The target was a bacterial toxin of the RelE/ParE family, part of a type II toxin-antitoxin system in Pseudomonadota, and its sequence may represent one domain of the protein. Nothing was tested at the bench: all structures and all effects on binding were computed.

Target sequence: MKVEFHPDALAEYEDAAHYYAECQPGLEVRFIAAVEHTLQQISDAPESWRILEEDVHWHLTRVFHYAALYTIEKDYVLIIAVMH

Starting binder, a 74-residue minibinder: GPAIRARIEILRMRIYVLGLRIKLSTIKIQESKEAAERGDKEAAARIRDLRAYKADYKRRRHANKLEVRALQLQ

Structure prediction before any mutation:
Amino acid sequence: MKVEFHPDALAEYEDAAHYYAECQPGLEVRFIAAVEHTLQQISDAPESWRILEEDVHWHLTRVFHYAALYTIEKDYVLIIAVMH
Amino acid sequence: GPAIRARIEILRMRIYVLGLRIKLSTIKIQESKEAAERGDKEAAARIRDLRAYKADYKRRRHANKLEVRALQLQ
Repeated sequence: MKVEFHPDALAEYEDAAHYYAECQPGLEVRFIAAVEHTLQQISDAPESWRILEEDVHWHLTRVFHYAALYTIEKDYVLIIAVMH
Repeated sequence: GPAIRARIEILRMRIYVLGLRIKLSTIKIQESKEAAERGDKEAAARIRDLRAYKADYKRRRHANKLEVRALQLQ
């Protein structure tokens, strides 16, 4: 199932990646890989992860402990937040 | 006008998502307290950080609600 981002969620994801790049070169690459792994899990099985409220699901990255919050639309997943 | 309505819609979505962030932070705090009971030595620091994030989300949500109120009075 394809994954789309709300503009605010995408901005937040980009801001987090920039933060990690400033902390240490290469750390942003590991952060992006962790988030992309989580997004792949969501894409593969969108209904499998915990519900936070009504139709909003959430799933954590394995490292960095970020949460991706999302809704399941007709033919795509909408990421509505990427939060620590 | 259409610009004001568009701004209100953006802010309402942000208010809603900040509400979800607050709720999730509360869940993460509770799960960290349970981890502390099981001997997780890092749980106290994590709870402290989560409380700071939650407080920030509350401040941002409140500020956005005030802006919506001000825009609606125009």

The site centered on target strands bearing Val56, Trp58 and Met83. Around them lay a helix with the acidic Asp8 and Glu12, and loops with His6, Arg50, Leu52, Glu53, His65 and His84. The binder's first helix ran across this surface, while its second helix met Met83 and His84. Each trial made one mutation in the baseline, the best design up to that point.

Trial 1 tested Leu20Gln in the binder's first helix, where the leucine lay against target Leu52, Glu53 and Val56. The mutant ranked far worse than the baseline. It could not be placed reliably on the target, probably because a polar amide suited this largely hydrophobic patch poorly.

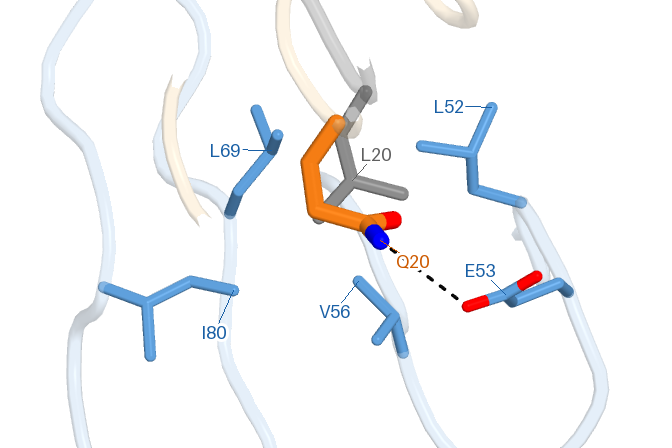
Leu20Gln with target Leu52, Glu53, Val56, Leu69 and Ile80, showing the old side chain in gray, the new one in orange and target residues in blue. Here and below, any dashes link polar atoms that lie close in one sampled model; the text counts only contacts that most of the models share.

Trial 2, Tyr53Ile, replaced a second-helix tyrosine that rested on target His84 and hydrogen-bonded to it. Predicted binding was reduced. The binding mode became uncertain, perhaps because isoleucine offered the histidine neither a ring nor a hydroxyl.

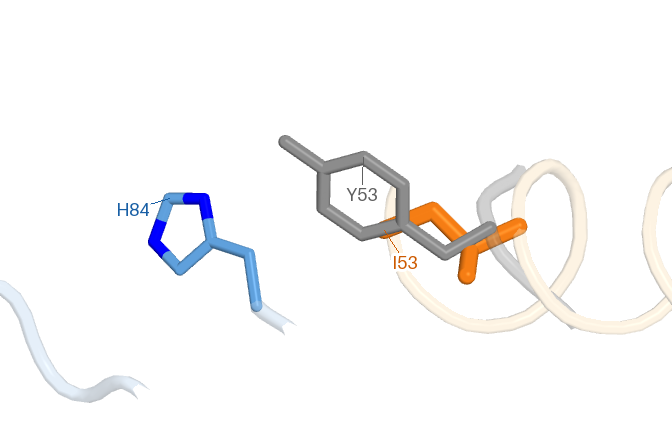
Tyr53Ile beside target His84.

In trial 3, the same partner of target His84 was changed by Tyr53Leu. This too scored below the baseline. No dependable complex emerged, suggesting that a differently branched aliphatic side chain was no substitute for the ring.

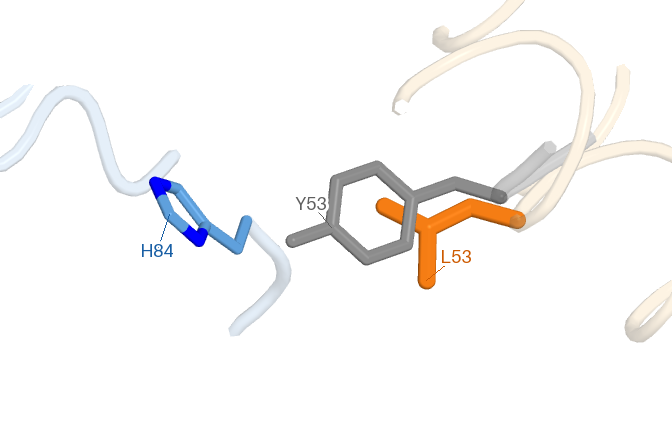
Tyr53Leu beside target His84.

Trial 4 introduced Ile27Val at a first-helix position that only grazed target Arg50, Leu52 and Trp58. Predicted binding was essentially unchanged, and the baseline was retained. Valine settled against Trp58, so either branched side chain apparently fitted here.

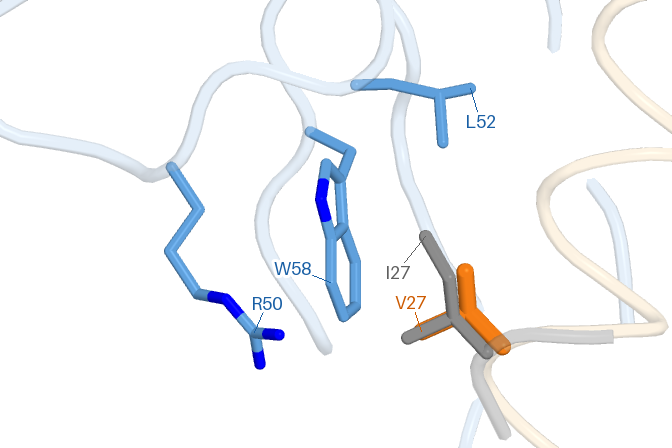
Ile27Val with target Arg50, Leu52 and Trp58.

Tyr53Ser, in trial 5, exchanged the ring lying on target His84 for a small polar side chain. The calculation disfavored it. The binder's placement was again unclear; serine kept a hydroxyl but presumably lacked the reach and flat surface of tyrosine.

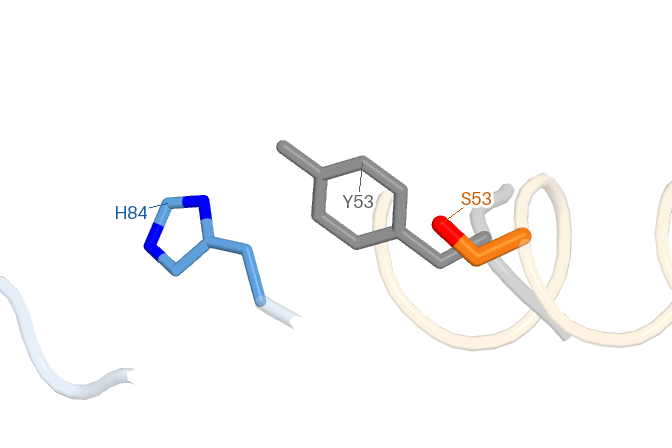
Tyr53Ser beside target His84.

Trial 6 applied Tyr57Arg to the second helix, where the tyrosine contacted target Met83. Predicted binding fell sharply. There was no trustworthy arrangement to inspect, but a flexible, charged side chain was plausibly a poorer partner for methionine than an aromatic ring.

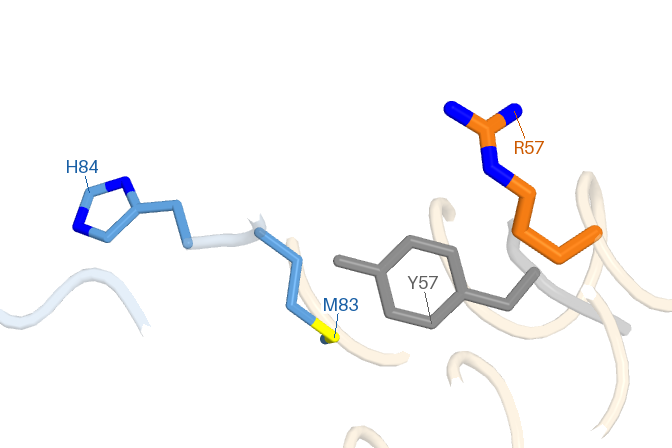
Tyr57Arg with target Met83 and His84.

In trial 7, Arg14Tyr replaced a first-helix arginine that lay against target Asp8 and formed a salt bridge with it. The variant ranked worse. Its position on the target was unresolved, and the likely cost was the loss of a positive charge opposite the aspartate.

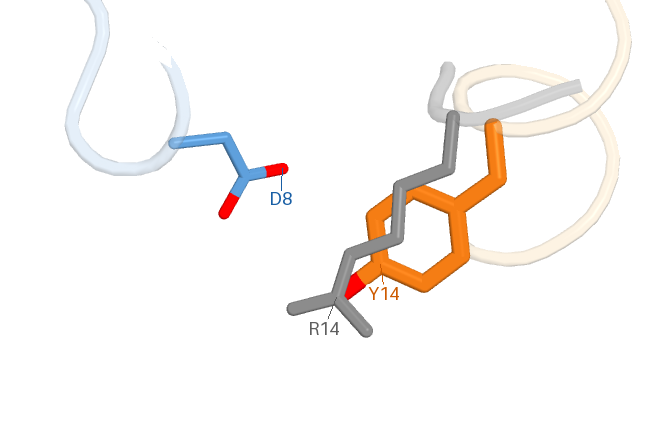
Arg14Tyr beside target Asp8.

Trial 8, Glu31Asp, shortened the first-helix residue that formed a salt bridge with target Arg50. It scored about level with the baseline and was not adopted. Aspartate scarcely reached Arg50, and binder Met13 lost contact with target His6. The salt bridge therefore seemed to contribute little.

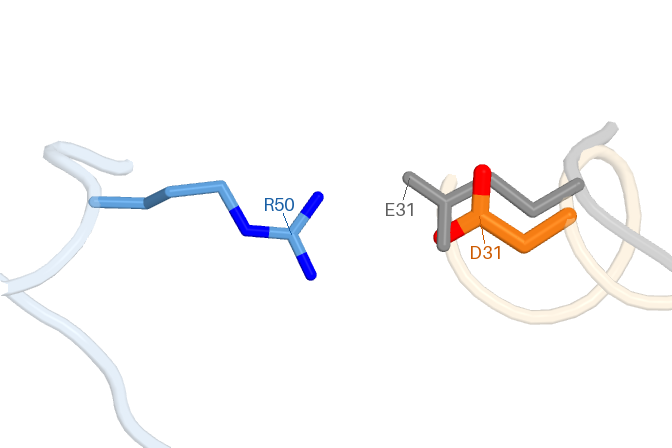
Glu31Asp beside target Arg50.

Trial 9 tested Met13Arg in the first helix, where the methionine touched target His6. The calculation strongly favored it, and it became the baseline. Arginine stayed against His6 and added a hydrogen bond to it, a salt bridge to target Asp8 and a hydrogen bond to the backbone of target Ile80. Elsewhere, binder Arg46 came to rest on target His65, while binder Arg14 lost its close packing on Asp8. The gain probably arose because the guanidinium group satisfied polar partners that methionine could not.

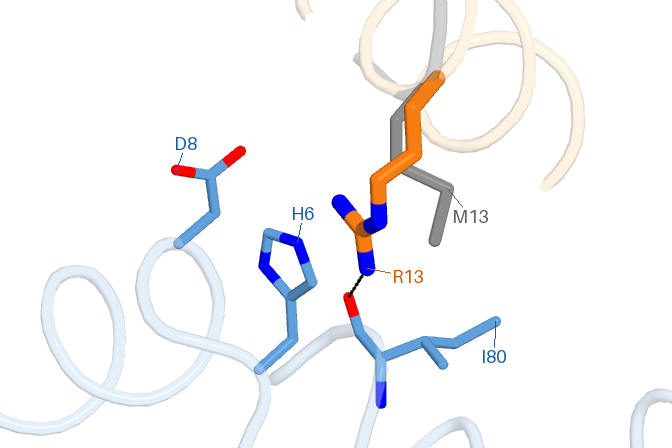
Met13Arg with target His6, Asp8 and Ile80.

In trial 10, Arg21Gln altered a first-helix residue that formed a salt bridge with target Glu12 and lay on Met83. Predicted binding improved greatly, and the mutation was carried forward alongside Arg13. Glutamine hydrogen-bonded to Glu12 and fitted against target Ala81 as well as Met83. A shorter, neutral side chain may have sat more comfortably by these nonpolar residues while still serving the acid.

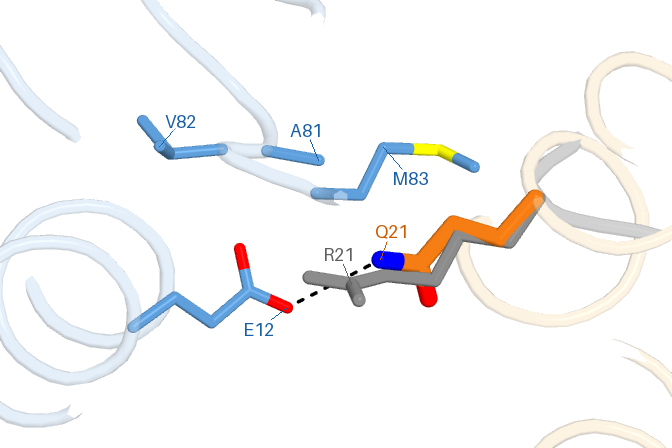
Arg21Gln with target Glu12, Ala81, Val82 and Met83.

Trial 11 made the mutation Glu9Ala at a first-helix position with no lasting target contact. The ranking hardly moved, and the baseline stood. Alanine also stayed clear of the target, consistent with a position outside the interface.

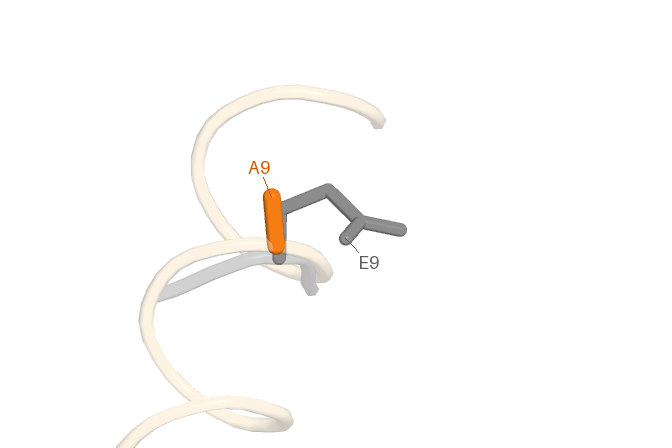
Glu9Ala, with no target residue near enough to be drawn.

Arg46Asn, in trial 12, shortened the second-helix side chain resting on target His65. Predicted binding was about the same, so arginine remained. Asparagine made no persistent target contact, and binder Ile27 came away from target Trp58. Neither contact appeared essential.

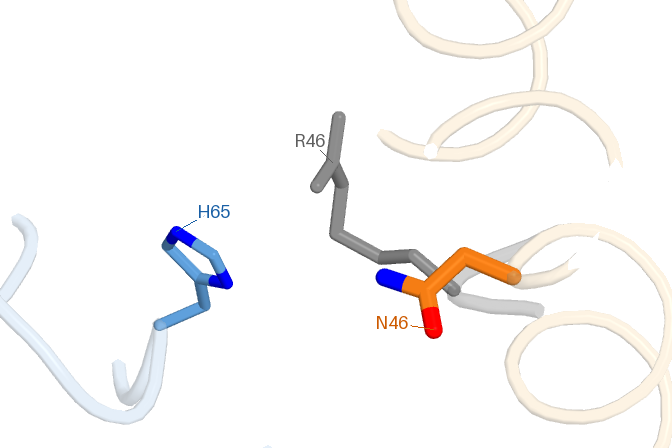
Arg46Asn beside target His65.

Trial 13 revisited Tyr53Leu in the baseline containing Arg13 and Gln21, where the tyrosine lay on target His84 without a hydrogen bond. The mutant scored below that baseline. Leucine still touched His84 and binder Arg14 regained its packing on target Asp8, but the Ile27 and Arg46 contacts with target Trp58 and His65 were lost. With no hydrogen bond at stake, the result pointed to the aromatic ring itself as the useful feature.

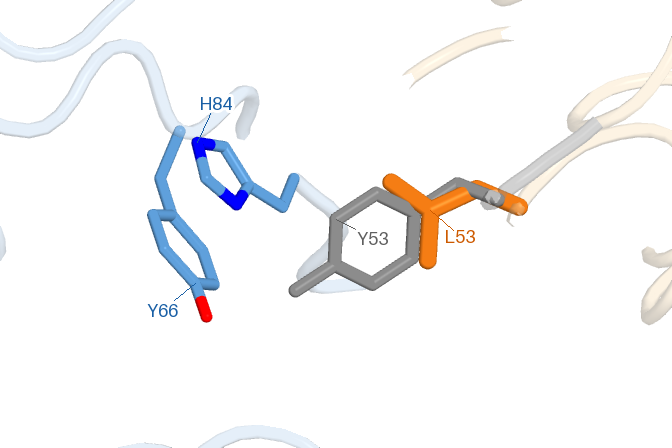
Tyr53Leu with target Tyr66 and His84.

Trial 14 introduced Gln21Phe, replacing the amide that hydrogen-bonded to target Glu12 and touched Ala81 and Met83. It was strongly disfavored by the calculation. Phenylalanine contacted target Leu69, Ala81 and Met83 but gave up the bond to Glu12. Binder Leu20 also reached Leu69 and Tyr53 regained its bond to target His84, whereas Lys28 lost a bond to the His84 backbone and Arg46 left His65. The extra hydrophobic contact probably could not offset a bulky ring and the loss of a partner for Glu12.

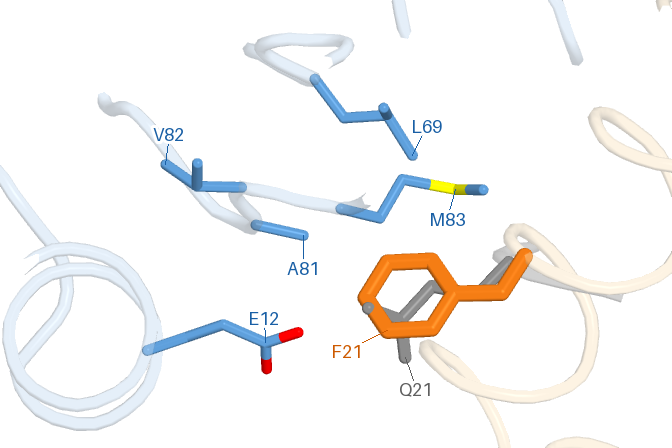
Gln21Phe with target Glu12, Leu69, Ala81, Val82 and Met83.

In trial 15, Leu24Ala trimmed a first-helix side chain that sat among target Leu52, Trp58, Leu69 and Met83. The variant ranked better and became the baseline. Alanine kept all of these neighbors except Leu69, and binder Lys28 now lay against Trp58. The smaller residue may have relieved crowding and let the helix seat more comfortably.

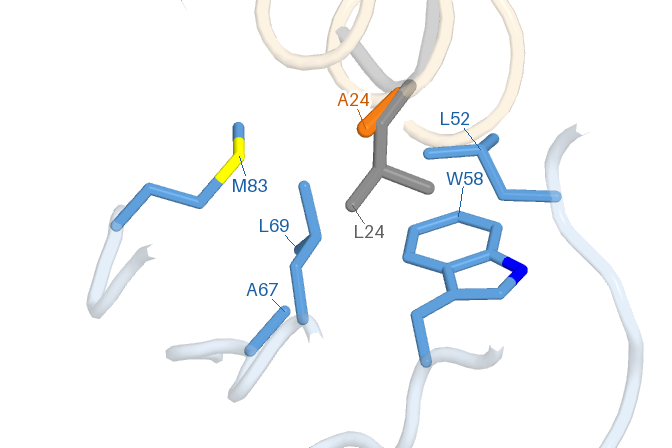
Leu24Ala with target Leu52, Trp58, Ala67, Leu69 and Met83.

Trial 16, Ser25Tyr, enlarged the adjacent binder residue, which only brushed target Met83 and His84. Predicted binding was greatly reduced. The new tyrosine contacted both and hydrogen-bonded to the His84 backbone, and binder Tyr53 also bonded to His84. However, binder Tyr16 lost a hydrogen bond to target Glu54, Leu20 left target Leu52, and Arg46 left His65. The ring may have won its local contacts by displacing the helix.

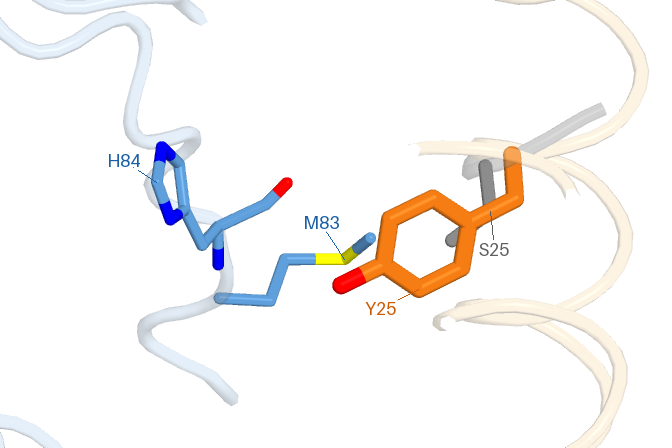
Ser25Tyr with target Met83 and His84.

Trial 17 tested Arg46Phe at the second-helix position touching target His65. The calculation showed no clear preference, and the baseline was kept. Phenylalanine also rested on His65, and binder Lys28 gained contact with target Leu60. As with asparagine, side-chain identity here seemed to matter little.

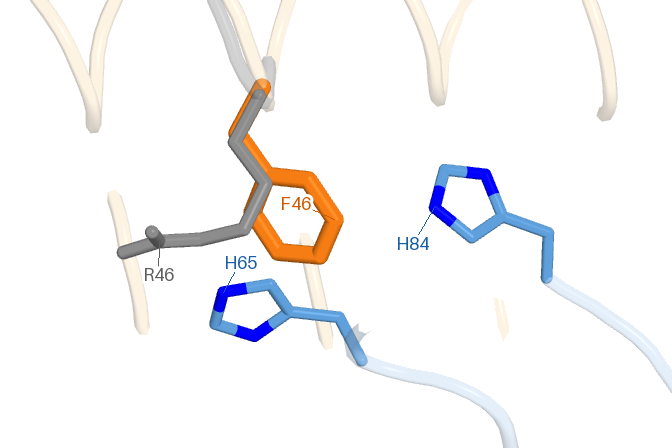
Arg46Phe with target His65 and His84.

The best design combined Met13Arg, Arg21Gln and Leu24Ala. It ranked far better than the starting binder, and its interface was predicted with confidence.

Final sequence: GPAIRARIEILRRRIYVLGLQIKASTIKIQESKEAAERGDKEAAARIRDLRAYKADYKRRRHANKLEVRALQLQ

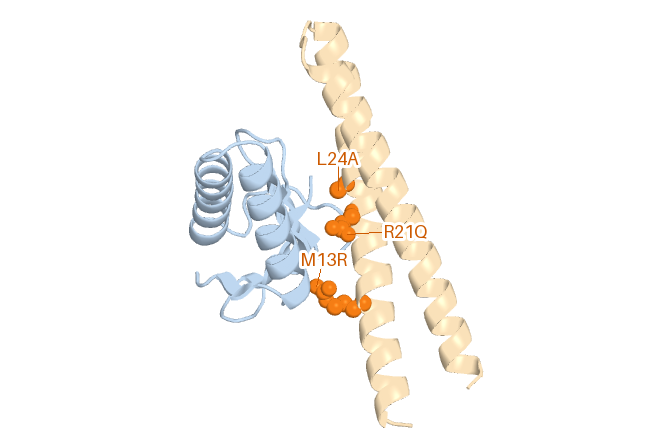
The final complex, with the target in pale blue, the binder in pale orange and side chains that differ from the start as orange spheres.

Overall, the predictions favored a helix that covered the target's hydrophobic strands without crowding them. This meant leucine at binder position 20 against target Leu52 and Val56, and small residues at 24, facing Trp58 and Met83, and at 25. At the acidic edge, they favored arginines at binder positions 13 and 14 for target His6 and Asp8, and neutral, polar glutamine at 21 between Glu12 and Met83. On the second helix, tyrosines at 53 and 57 were preferred against target His84 and Met83. Binder Tyr16, Lys23 and Lys28 supplied further polar contacts in the model but were never varied, while positions 9, 27, 31 and 46 tolerated the mutations tried. The calculations argued against a polar residue at 20, bulky rings at 21 or 25, loss of the positive charge at 14, and nonaromatic replacements at 53 or 57.